Minibinder variants against the chemoreceptor glutamine deamidase CheD

The target is the probable bacterial chemoreceptor glutamine deamidase CheD.

Target sequence: MKQTHVLGLSEWAVSNSPGEIICFGLGSCVGVFLYDKFKRIGAGAHIMTPSDKCGGFNIITAMISEMLLLGSQPLTIRARLVGGANIFSMESYCIGKRNVDSVKKDLKKMRILIESEDLGGNESRTARLNISTGELIVSTPQQKFHNHINN

Starting binder sequence: MSEEERERQLRIIEQLYEIVMEALQREGEPRYLELARRALRLMKRPVAGEEVSAEEVEAVRREL

Structure prediction before any mutation:
């Protein structure tokens, strides 16, 4: 039976069951998707910067720990990052870049390899991780109008 | 939260992660799996806005 995990801000999920983990509307926030292709364990988190109470680091650490409890290992986990846009386009204000930098610092501290990035720019993104296959599909409003992607 | 408090909580979370890693490396004993779960539960408290004390971390560490 397929399970769908739709993640709001500061929400996260870990699953080894068939289904999807989805972050809608990743603007300046960062979607952190972790996958272990050998164990077929997927995880995702909708992260804002940890300017509040260690939020991002807490979530990333707990998410990794949950994967380990399911049988994963740090060496087989790969991270994929989505989001971090500068939606407001204000010259002196780079929230998206700050969020990306914070997440990368946290993942480096945990020694999790980042294998891909879809970051920056001025558009929000939706990201969907298929837990069974490890496929991550990223879409934007512009692509939906022109290229039509079933998500 | 002050910068000092934030750094203290980050160090506590790092320690809890190390406890999870060490406990999971110990094969075949249900108590170590339960210890890892306990460390994970403590790790989740700051997400809900609740701090974790150094004493709470040390209590879990002593059982390794």
């Amino acid at each position: 039976m397929k399970q769908t995990h739709v993640l709001g801000l500061s929400e996260w999920a870990v699953s080894n069951s068939p289904g999807e983990i989805i972050c809608f509307g990743l603007g300046s926030c960062v979607g952190v998707f972790l996958y272990d292709k050998f164990k077929r364990i997927g995880a995702g988190a909708h992260i804002m910067t940890p300017s509040d109470k260690c939020g991002g680091f807490n979530i990333i650490t707990a998410m990794i720990s949950e994967m380990l409890l399911l049988g994963s290992q740090p060496l087989t986990i790969r991270a994929r990052l989505v989001g971090g846009a500068n939606i407001f386009s204000m010259e002196s204000y780079c929230i998206g870049k700050r969020n990306v930098d914070s997440v990368k610092k946290d993942l480096k501290k945990m020694r999790i390899l980042i294998e891909s990035e879809d970051l920056g720019g001025n558009e929000s993104r939706t990201a969907r991780l298929n837990i069974s296959t490890g496929e991550l599909i990223v879409s934007t409003p512009q692509q939906k109008f022109h290229n039509h992607i079933n998500n | 939260m002050s910068e000092e408090e934030r750094e203290r909580q980050l160090r506590i979370i790092e320690q809890l992660y190390e406890i999870v890693m060490e406990a999971l490396q110990r094969e075949g004993e249900p108590r170590y799996l339960e210890l890892a779960r306990r460390a994970l539960r403590l790790m989740k408290r700051p997400v809900a806005g609740e701090e974790v004390s150094a004493e709470e971390v040390e209590a879990v560490r002593r059982e390794l």

All structures and binding outcomes described here are computational predictions, not experimental measurements.

The first mutant changes L to D at position 24, in the binder's first helix, and it scores far below the starting sequence. L24 rests against the target's L68 and L69, whereas the aspartate version cannot be placed on the target with confidence. A charged group probably pays heavily for shedding water beside these leucines. The starting design remains the parent sequence.

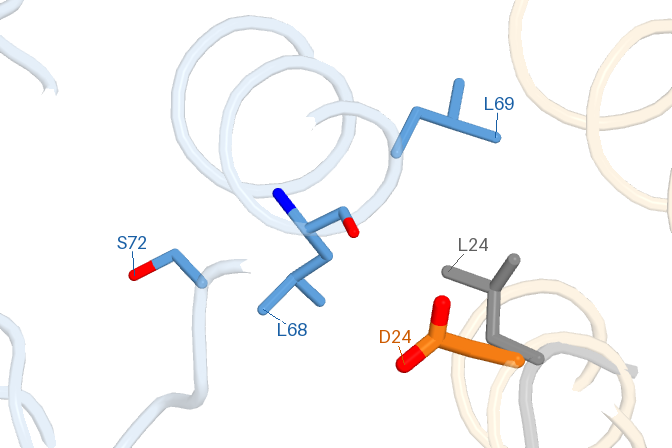
L to D at position 24 is overlaid on the parent pose near target L68, L69 and S72, with the old side chain gray, the new one orange and target residues blue. The close-ups each come from a single predicted structure, whose polar contacts are dashed; the text follows the consensus of the predictions, so the two can differ.

Changing Y to E at position 17 together with M to L at position 21 makes the modelled interface deteriorate sharply. Both sit in the first helix, where Y17 lies across target T61, I64, L68 and M110, and M21 meets target P74. The mutant has no reliable bound arrangement. Loss of the aromatic ring is a plausible cause, but this pair cannot separate the two changes, and neither is kept.

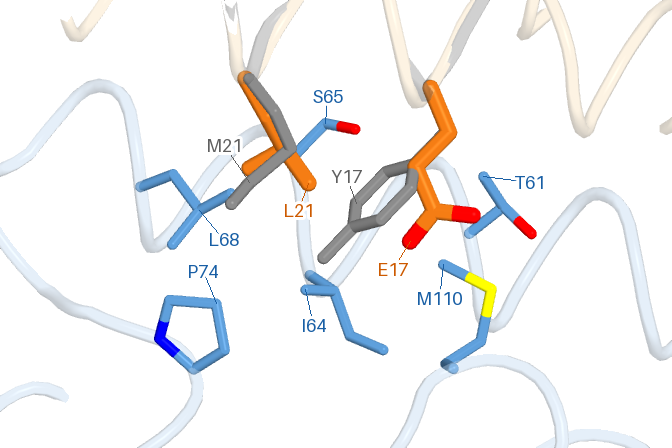
Y to E at position 17 and M to L at position 21 are laid onto the parent pose near target T61, I64, L68, P74 and M110.

On its own, Y to E at position 17 is strongly disfavored by the calculation. Again the binder finds no dependable placement, so this change is enough to do the damage without the leucine. The target surface under the tyrosine is mostly nonpolar, and it likely suits a broad ring much better than a carboxylate.

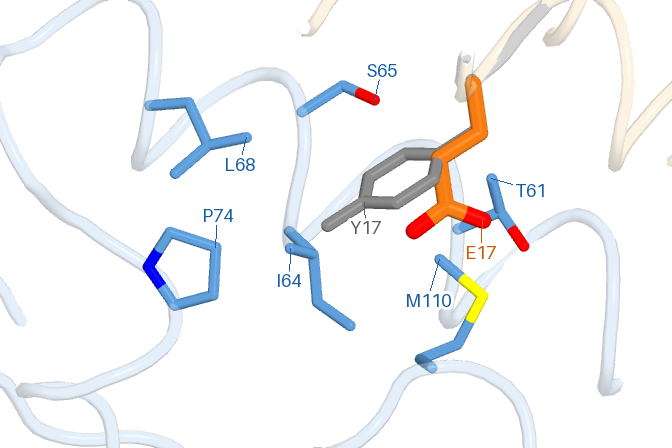
Y to E at position 17 is shown on the parent pose among target T61, I64, L68 and M110.

A mutant with L to Q at position 10 and M to L at position 21 scores far above the parent sequence. In the first helix, Q10 keeps the contact that leucine makes with target F57, while L21 only grazes target L68 and P74. The binder's R6 also gains a contact with target D52. Glutamine may suit a partly exposed site, offering its methylenes to the ring and its amide to water, though neither change can take the credit alone. Both enter the parent sequence.

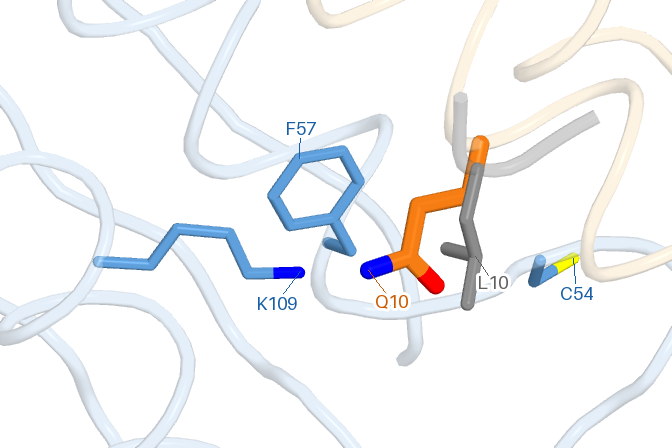
L to Q at position 10 appears with target C54, F57 and K109.

In the second helix, L to G at position 40 leaves predicted binding about the same. The leucine contacts target A62, E66 and L69, while glycine just brushes S65 and L69. Elsewhere, binder E14, Y17 and L24 give up some packing, but Y17 gains a hydrogen bond to the backbone of target M110, and L21 settles against target P74. These gains may offset the losses. The parent sequence keeps L40.

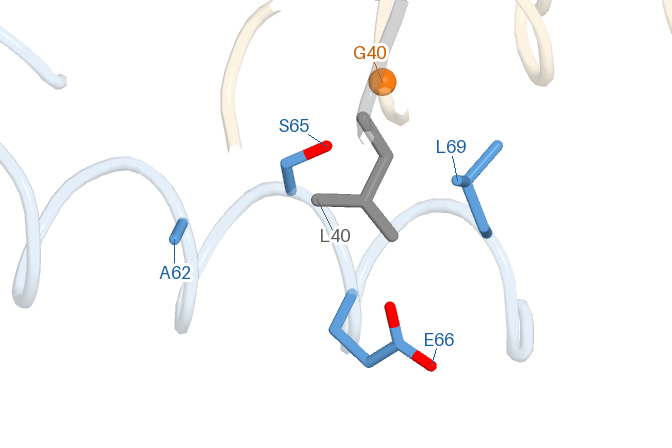
L to G at position 40 is shown beside target A62, S65, E66 and L69.

Y to S at position 17 is predicted to diminish binding greatly. The binder adopts a different pose, in which the serine touches target F57 instead of the tyrosine's partners T61, I64, L68 and M110. Serine retains a hydroxyl and adds no charge, which suggests that the bulk and reach of the ring matter here.

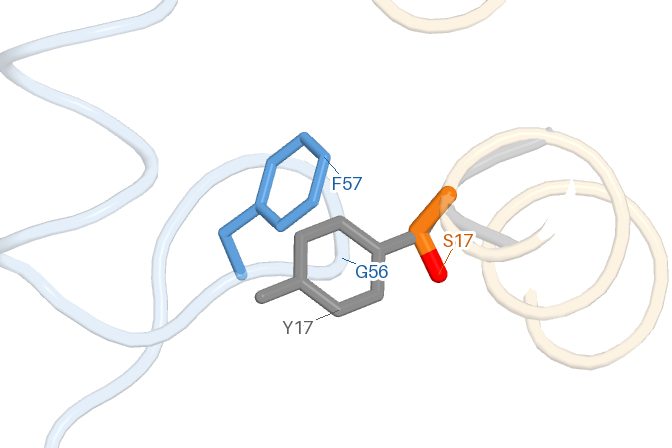
Y to S at position 17 is drawn near target G56 and F57, with the parent binder laid onto the mutant's pose.

With L to F at position 40, the modelled interface deteriorates severely. No trustworthy complex emerges to replace the one in which L40 meets target A62, E66 and L69. Since glycine is tolerated at this position, the likely problem is size: a rigid phenyl ring may not fit between the binder and the target helix.

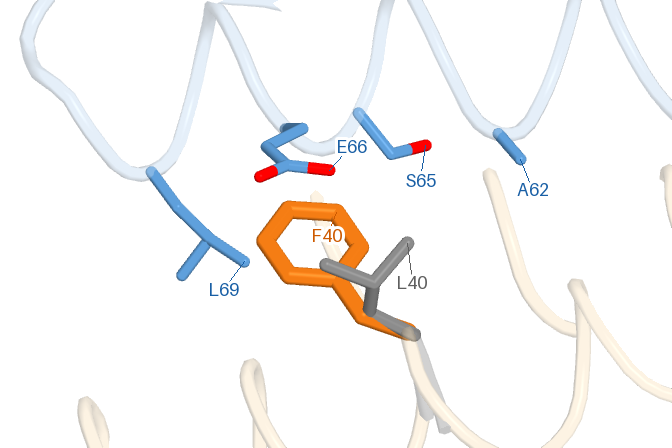
L to F at position 40 is superimposed on the parent pose by target A62, S65, E66 and L69.

Y to E at position 17, now in the parent sequence carrying Q10 and L21, again scores far below it. The calculation cannot settle on a pose once the ring is gone from target T61, I64, L68 and M110. The changes at positions 10 and 21 evidently do not make the tyrosine dispensable.

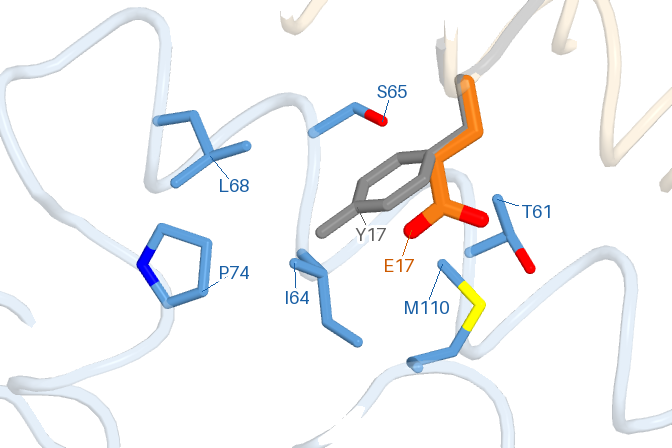
Y to E at position 17 is placed on the parent pose with target T61, I64, L68 and M110 around it.

Changing M to N at position 1 is strongly favored by the calculation. Neither residue holds a steady target contact from this terminal loop, yet the pose shifts. Binder Q10 gains a hydrogen bond to target K109, Y17 gains one to the backbone of target M110, and E18 forms a salt bridge with target R111. In exchange, E14 leaves target F57 and Y17 leaves target T61 and L68. The new polar contacts may account for the gain, but how position 1 brings them about is unexplained. N1 joins the parent sequence.

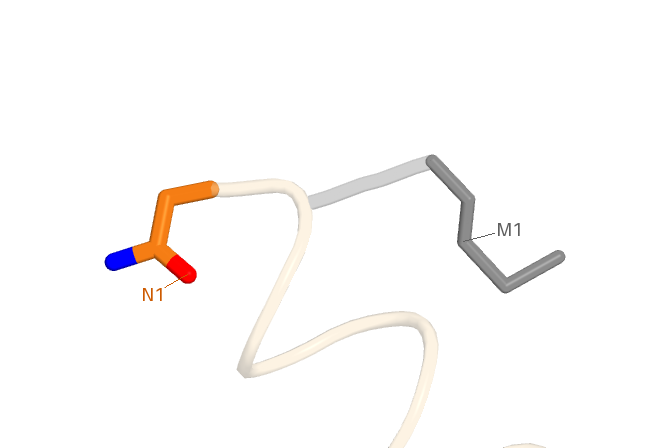
M to N at position 1 is shown with the parent binder laid onto the mutant's pose and no target residue near enough to draw.

The mutant combining M to H at position 43 and P to N at position 46 scores far below the parent sequence. In the second helix, M43 lightly touches target T61, S65 and M110, and P46 sits against target N58. Afterward, histidine only skims target A62 and asparagine has no stable partner. The pose moves, taking Q10 away from target F57 and K109 and breaking the salt bridge from E18 to target R111. More polar side chains may suit this face poorly, though either change could be responsible.

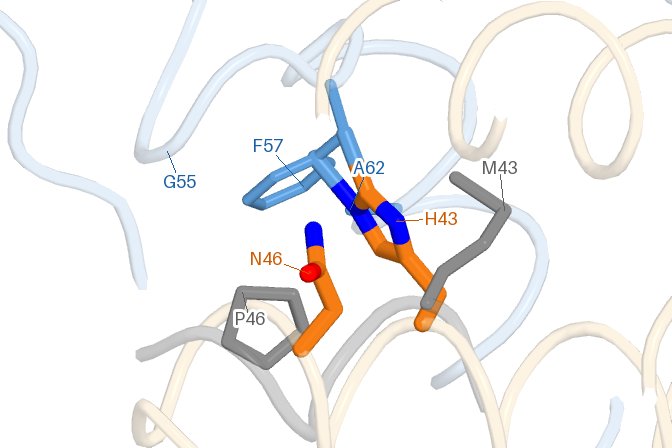
M to H at position 43 and P to N at position 46 appear near target G55, F57 and A62, with the parent binder fitted to the mutant's pose.

R to E at position 11, paired with Y to E at position 17, is predicted to diminish binding sharply. R11, in the first helix, has no lasting target contact, whereas Y17 lies against target M110 and hydrogen bonds to its backbone. The mutant yields no credible pose. Glutamate at position 17 has this effect alone in earlier parent sequences, so little can be concluded about position 11.

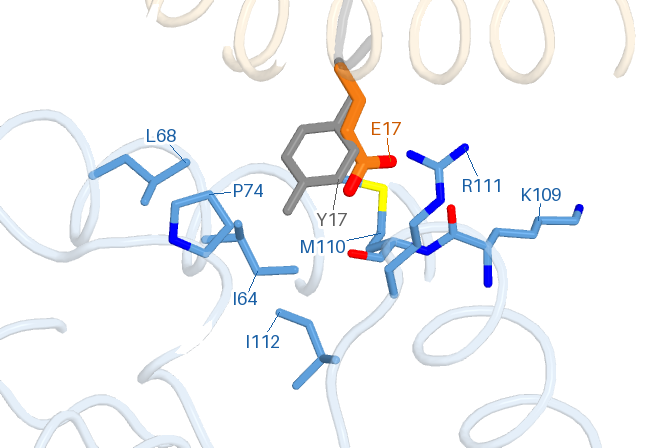
Y to E at position 17 is overlaid on the parent pose near target I64, L68, K109, M110 and R111.

When Q to I at position 10, L to Y at position 21 and V to F at position 47 are combined, the modelled interface deteriorates greatly. Isoleucine still meets target F57 but cannot make glutamine's hydrogen bond to target K109. Tyrosine keeps the contact with target P74 and loses the one with R111. In the second helix, F47 stays on target N58, I59 and A62 but trades W12 for C54. Binder K44 and P46 also lose their respective contacts with target S65 and N58. The larger rings may disturb the fit, but no single change is isolated.

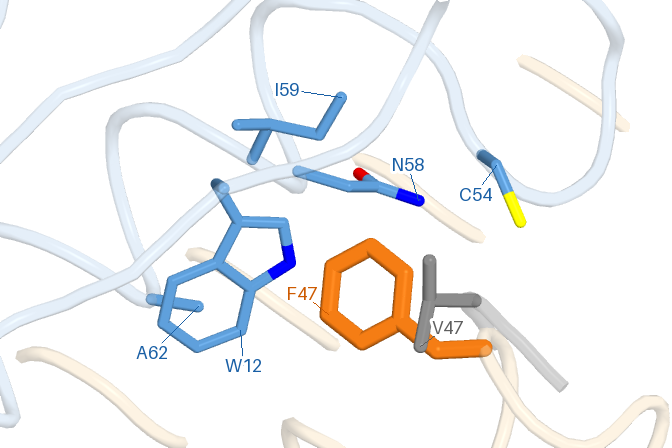
V to F at position 47 is drawn among target W12, C54, N58, I59 and A62, with the parent binder laid onto the mutant's pose.

L to M at position 21, which restores the starting residue, scores below the parent sequence. Methionine reaches target P74 but lacks leucine's contact with target R111. The hydrogen bonds from Q10 and Y17 disappear along with the E18 salt bridge, while E14 returns to target F57 and Y17 to target T61 and L68. Leucine is thus preferred in this background, perhaps because its shorter, branched shape accommodates the polar contacts nearby.

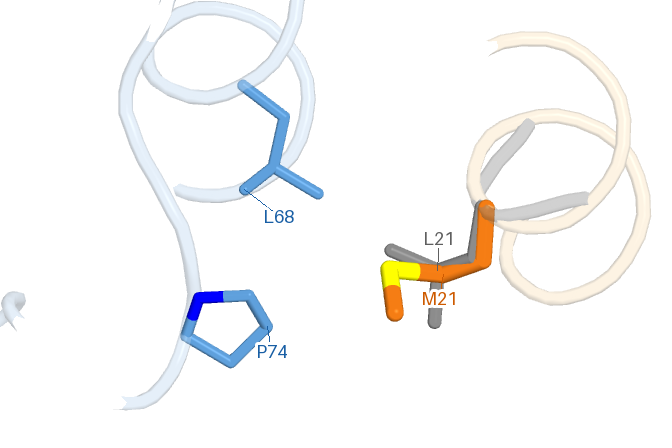
L to M at position 21 is shown by target L68 and P74, with the parent binder aligned to the mutant's pose.

L to D at position 21 is strongly disfavored by the calculation. Leucine's contacts with target P74 and R111 give way to a complex too uncertain to interpret. Although an aspartate might in principle pair with that arginine, a short charged side chain beside the nonpolar proline probably costs more than it returns.

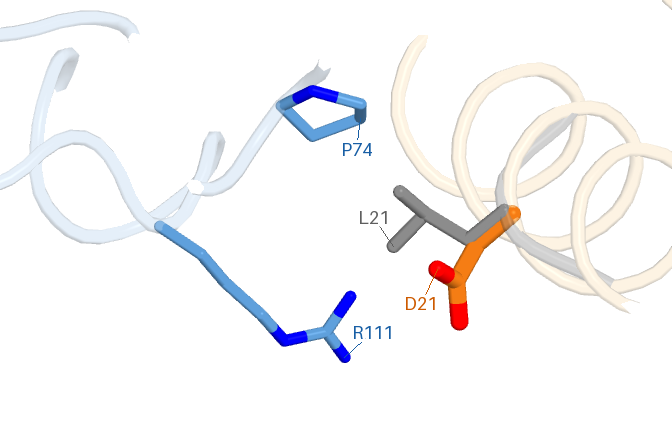
L to D at position 21 is laid onto the parent pose next to target P74 and R111.

A mutant carrying R to K at position 6 and Y to S at position 17 scores far below the parent sequence. R6, early in the first helix, makes only glancing contact with target D52, while Y17 both touches target M110 and bonds to its backbone. The mutant cannot be positioned reliably. Lysine preserves the charge, and serine alone is already strongly disfavored in an earlier background, so the missing tyrosine is the likelier cause.

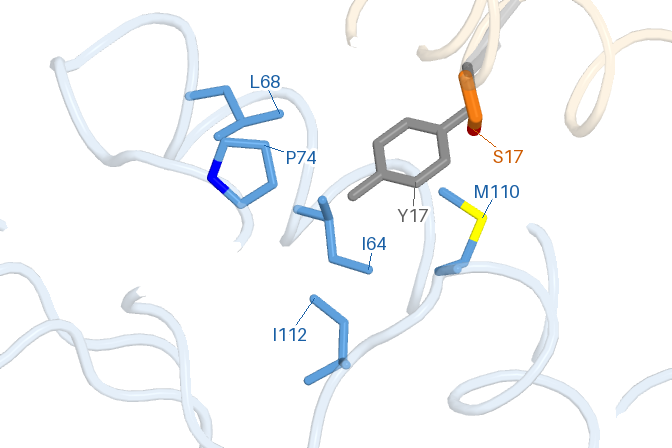
Y to S at position 17 is superimposed on the parent pose among target I64, L68, P74, M110 and I112.

R to V at position 37 leaves the modelled interface about level with that of the parent sequence. From the second helix, arginine leans on target L69 and hydrogen bonds to its backbone. Valine keeps the nonpolar contact without that bond, and the backbone of binder L40 gains a hydrogen bond to target S65. The arginine's bond therefore seems either minor or replaceable. The change is not carried forward.

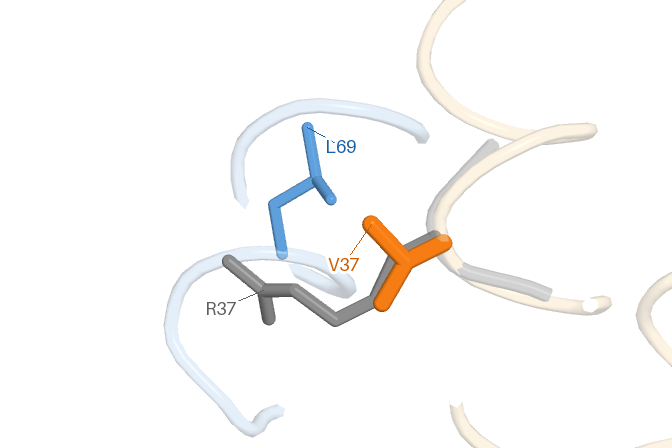
R to V at position 37 appears beside target L69.

Y to A at position 17 is heavily disfavored by the calculation. Alanine removes both the ring that meets target M110 and the hydroxyl that can reach its backbone, and no well-defined pose remains. Because alanine is uncharged and readily forms helices, the result points to the loss of the tyrosine side chain itself, consistent with the serine and glutamate mutants.

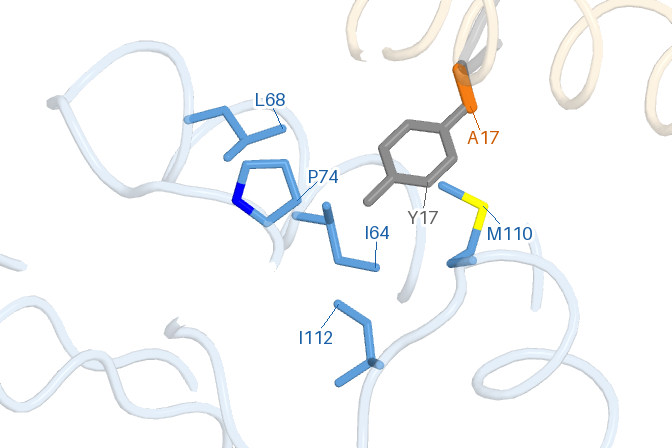
Y to A at position 17 is shown on the parent pose near target I64, L68, P74, M110 and I112.

Together, N to M at position 1, V to I at position 20 and P to V at position 46 are predicted to boost binding. M1 now reaches target K53, whereas asparagine has no steady partner. In the first helix, position 20 exchanges a faint contact with target L68 for one with S65, and V46 touches target N58 more lightly than proline does. The pose shifts, bringing binder I13, E14 and Y17 against target N58, F57 and T61, respectively. The Q10 and Y17 hydrogen bonds are lost, as is E14's packing against target K109. The new packing may outweigh those losses, although the share of each change is unknown. All three pass into the parent sequence.

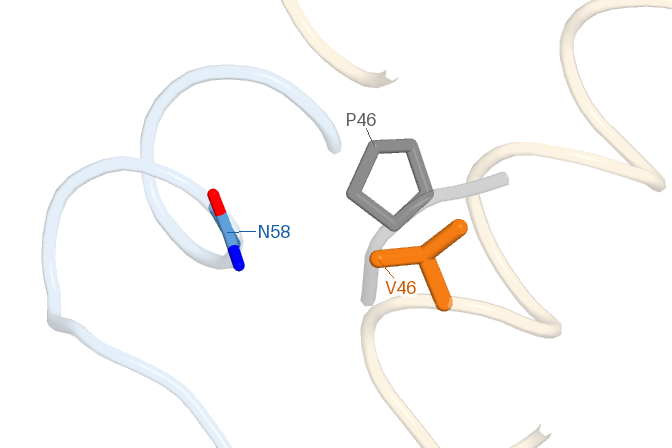
P to V at position 46 is drawn with target N58.

With L to V at position 21, predicted binding is essentially unchanged. Leucine only brushes target L68 and P74 in this pose, and valine retains a light touch on L68. A compact nonpolar side chain appears sufficient at this edge of the interface. The parent sequence keeps L21.

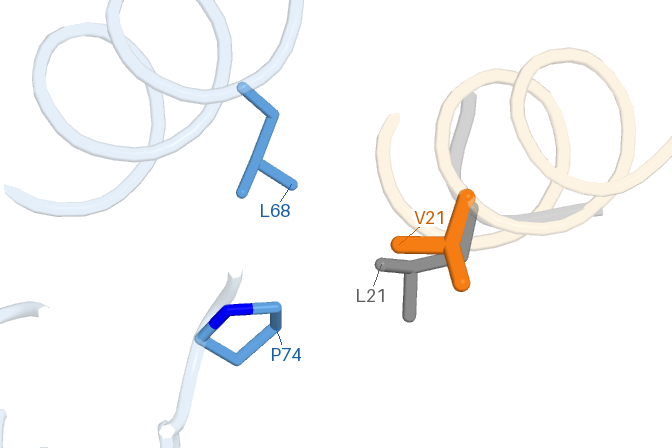
L to V at position 21 is shown next to target L68 and P74.

The best design overall has this sequence: MSEEERERQQRIIEQLYEIILEALQREGEPRYLELARRALRLMKRVVAGEEVSAEEVEAVRREL

It differs from the start by L to Q at position 10, V to I at position 20, M to L at position 21 and P to V at position 46, with position 1 back at methionine. It scores far above the starting design, and its interface is predicted with confidence.

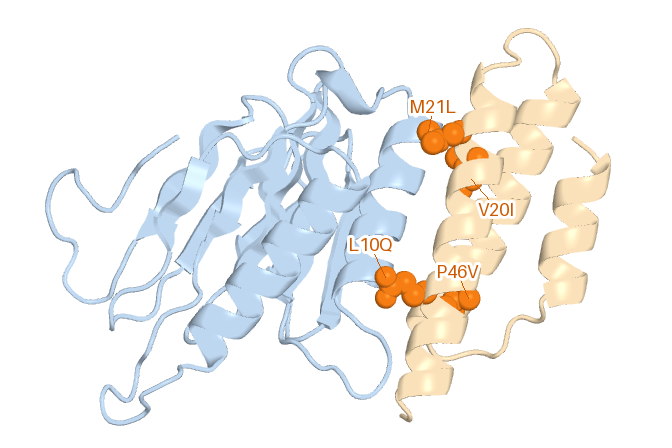
The whole final complex is shown with the target pale blue, the binder pale orange and the side chains that differ from the start as orange spheres.

The predictions favor a binder that lays two helices over the largely nonpolar target surface running from F57 to L69. The clearest preference is for tyrosine at binder position 17, covering target T61, I64, L68 and M110. Glutamate, serine and alanine are all strongly disfavored there, while other aromatic residues are untested. Along the same helix, binder Q10, I13 and E14 gather around target F57, E14 forms a salt bridge with target K109, and L24 covers target L68. Position 21 does best with a compact nonpolar residue such as leucine or valine.

On the second helix, binder A36 and L40 meet target L69, M43 lies over target T61, A62 and S65, and K44 and V47 contact target W12, with K44 also pairing with target E66. The roles of binder I13, E14, A36 and K44 rest on modelled contacts alone, and M43 and V47 are varied only alongside other changes. Position 40 tolerates glycine and position 37 tolerates valine. The calculations argue against aspartate at position 21 or 24, against a bulky phenylalanine at position 40, and most consistently against giving up the ring at position 17.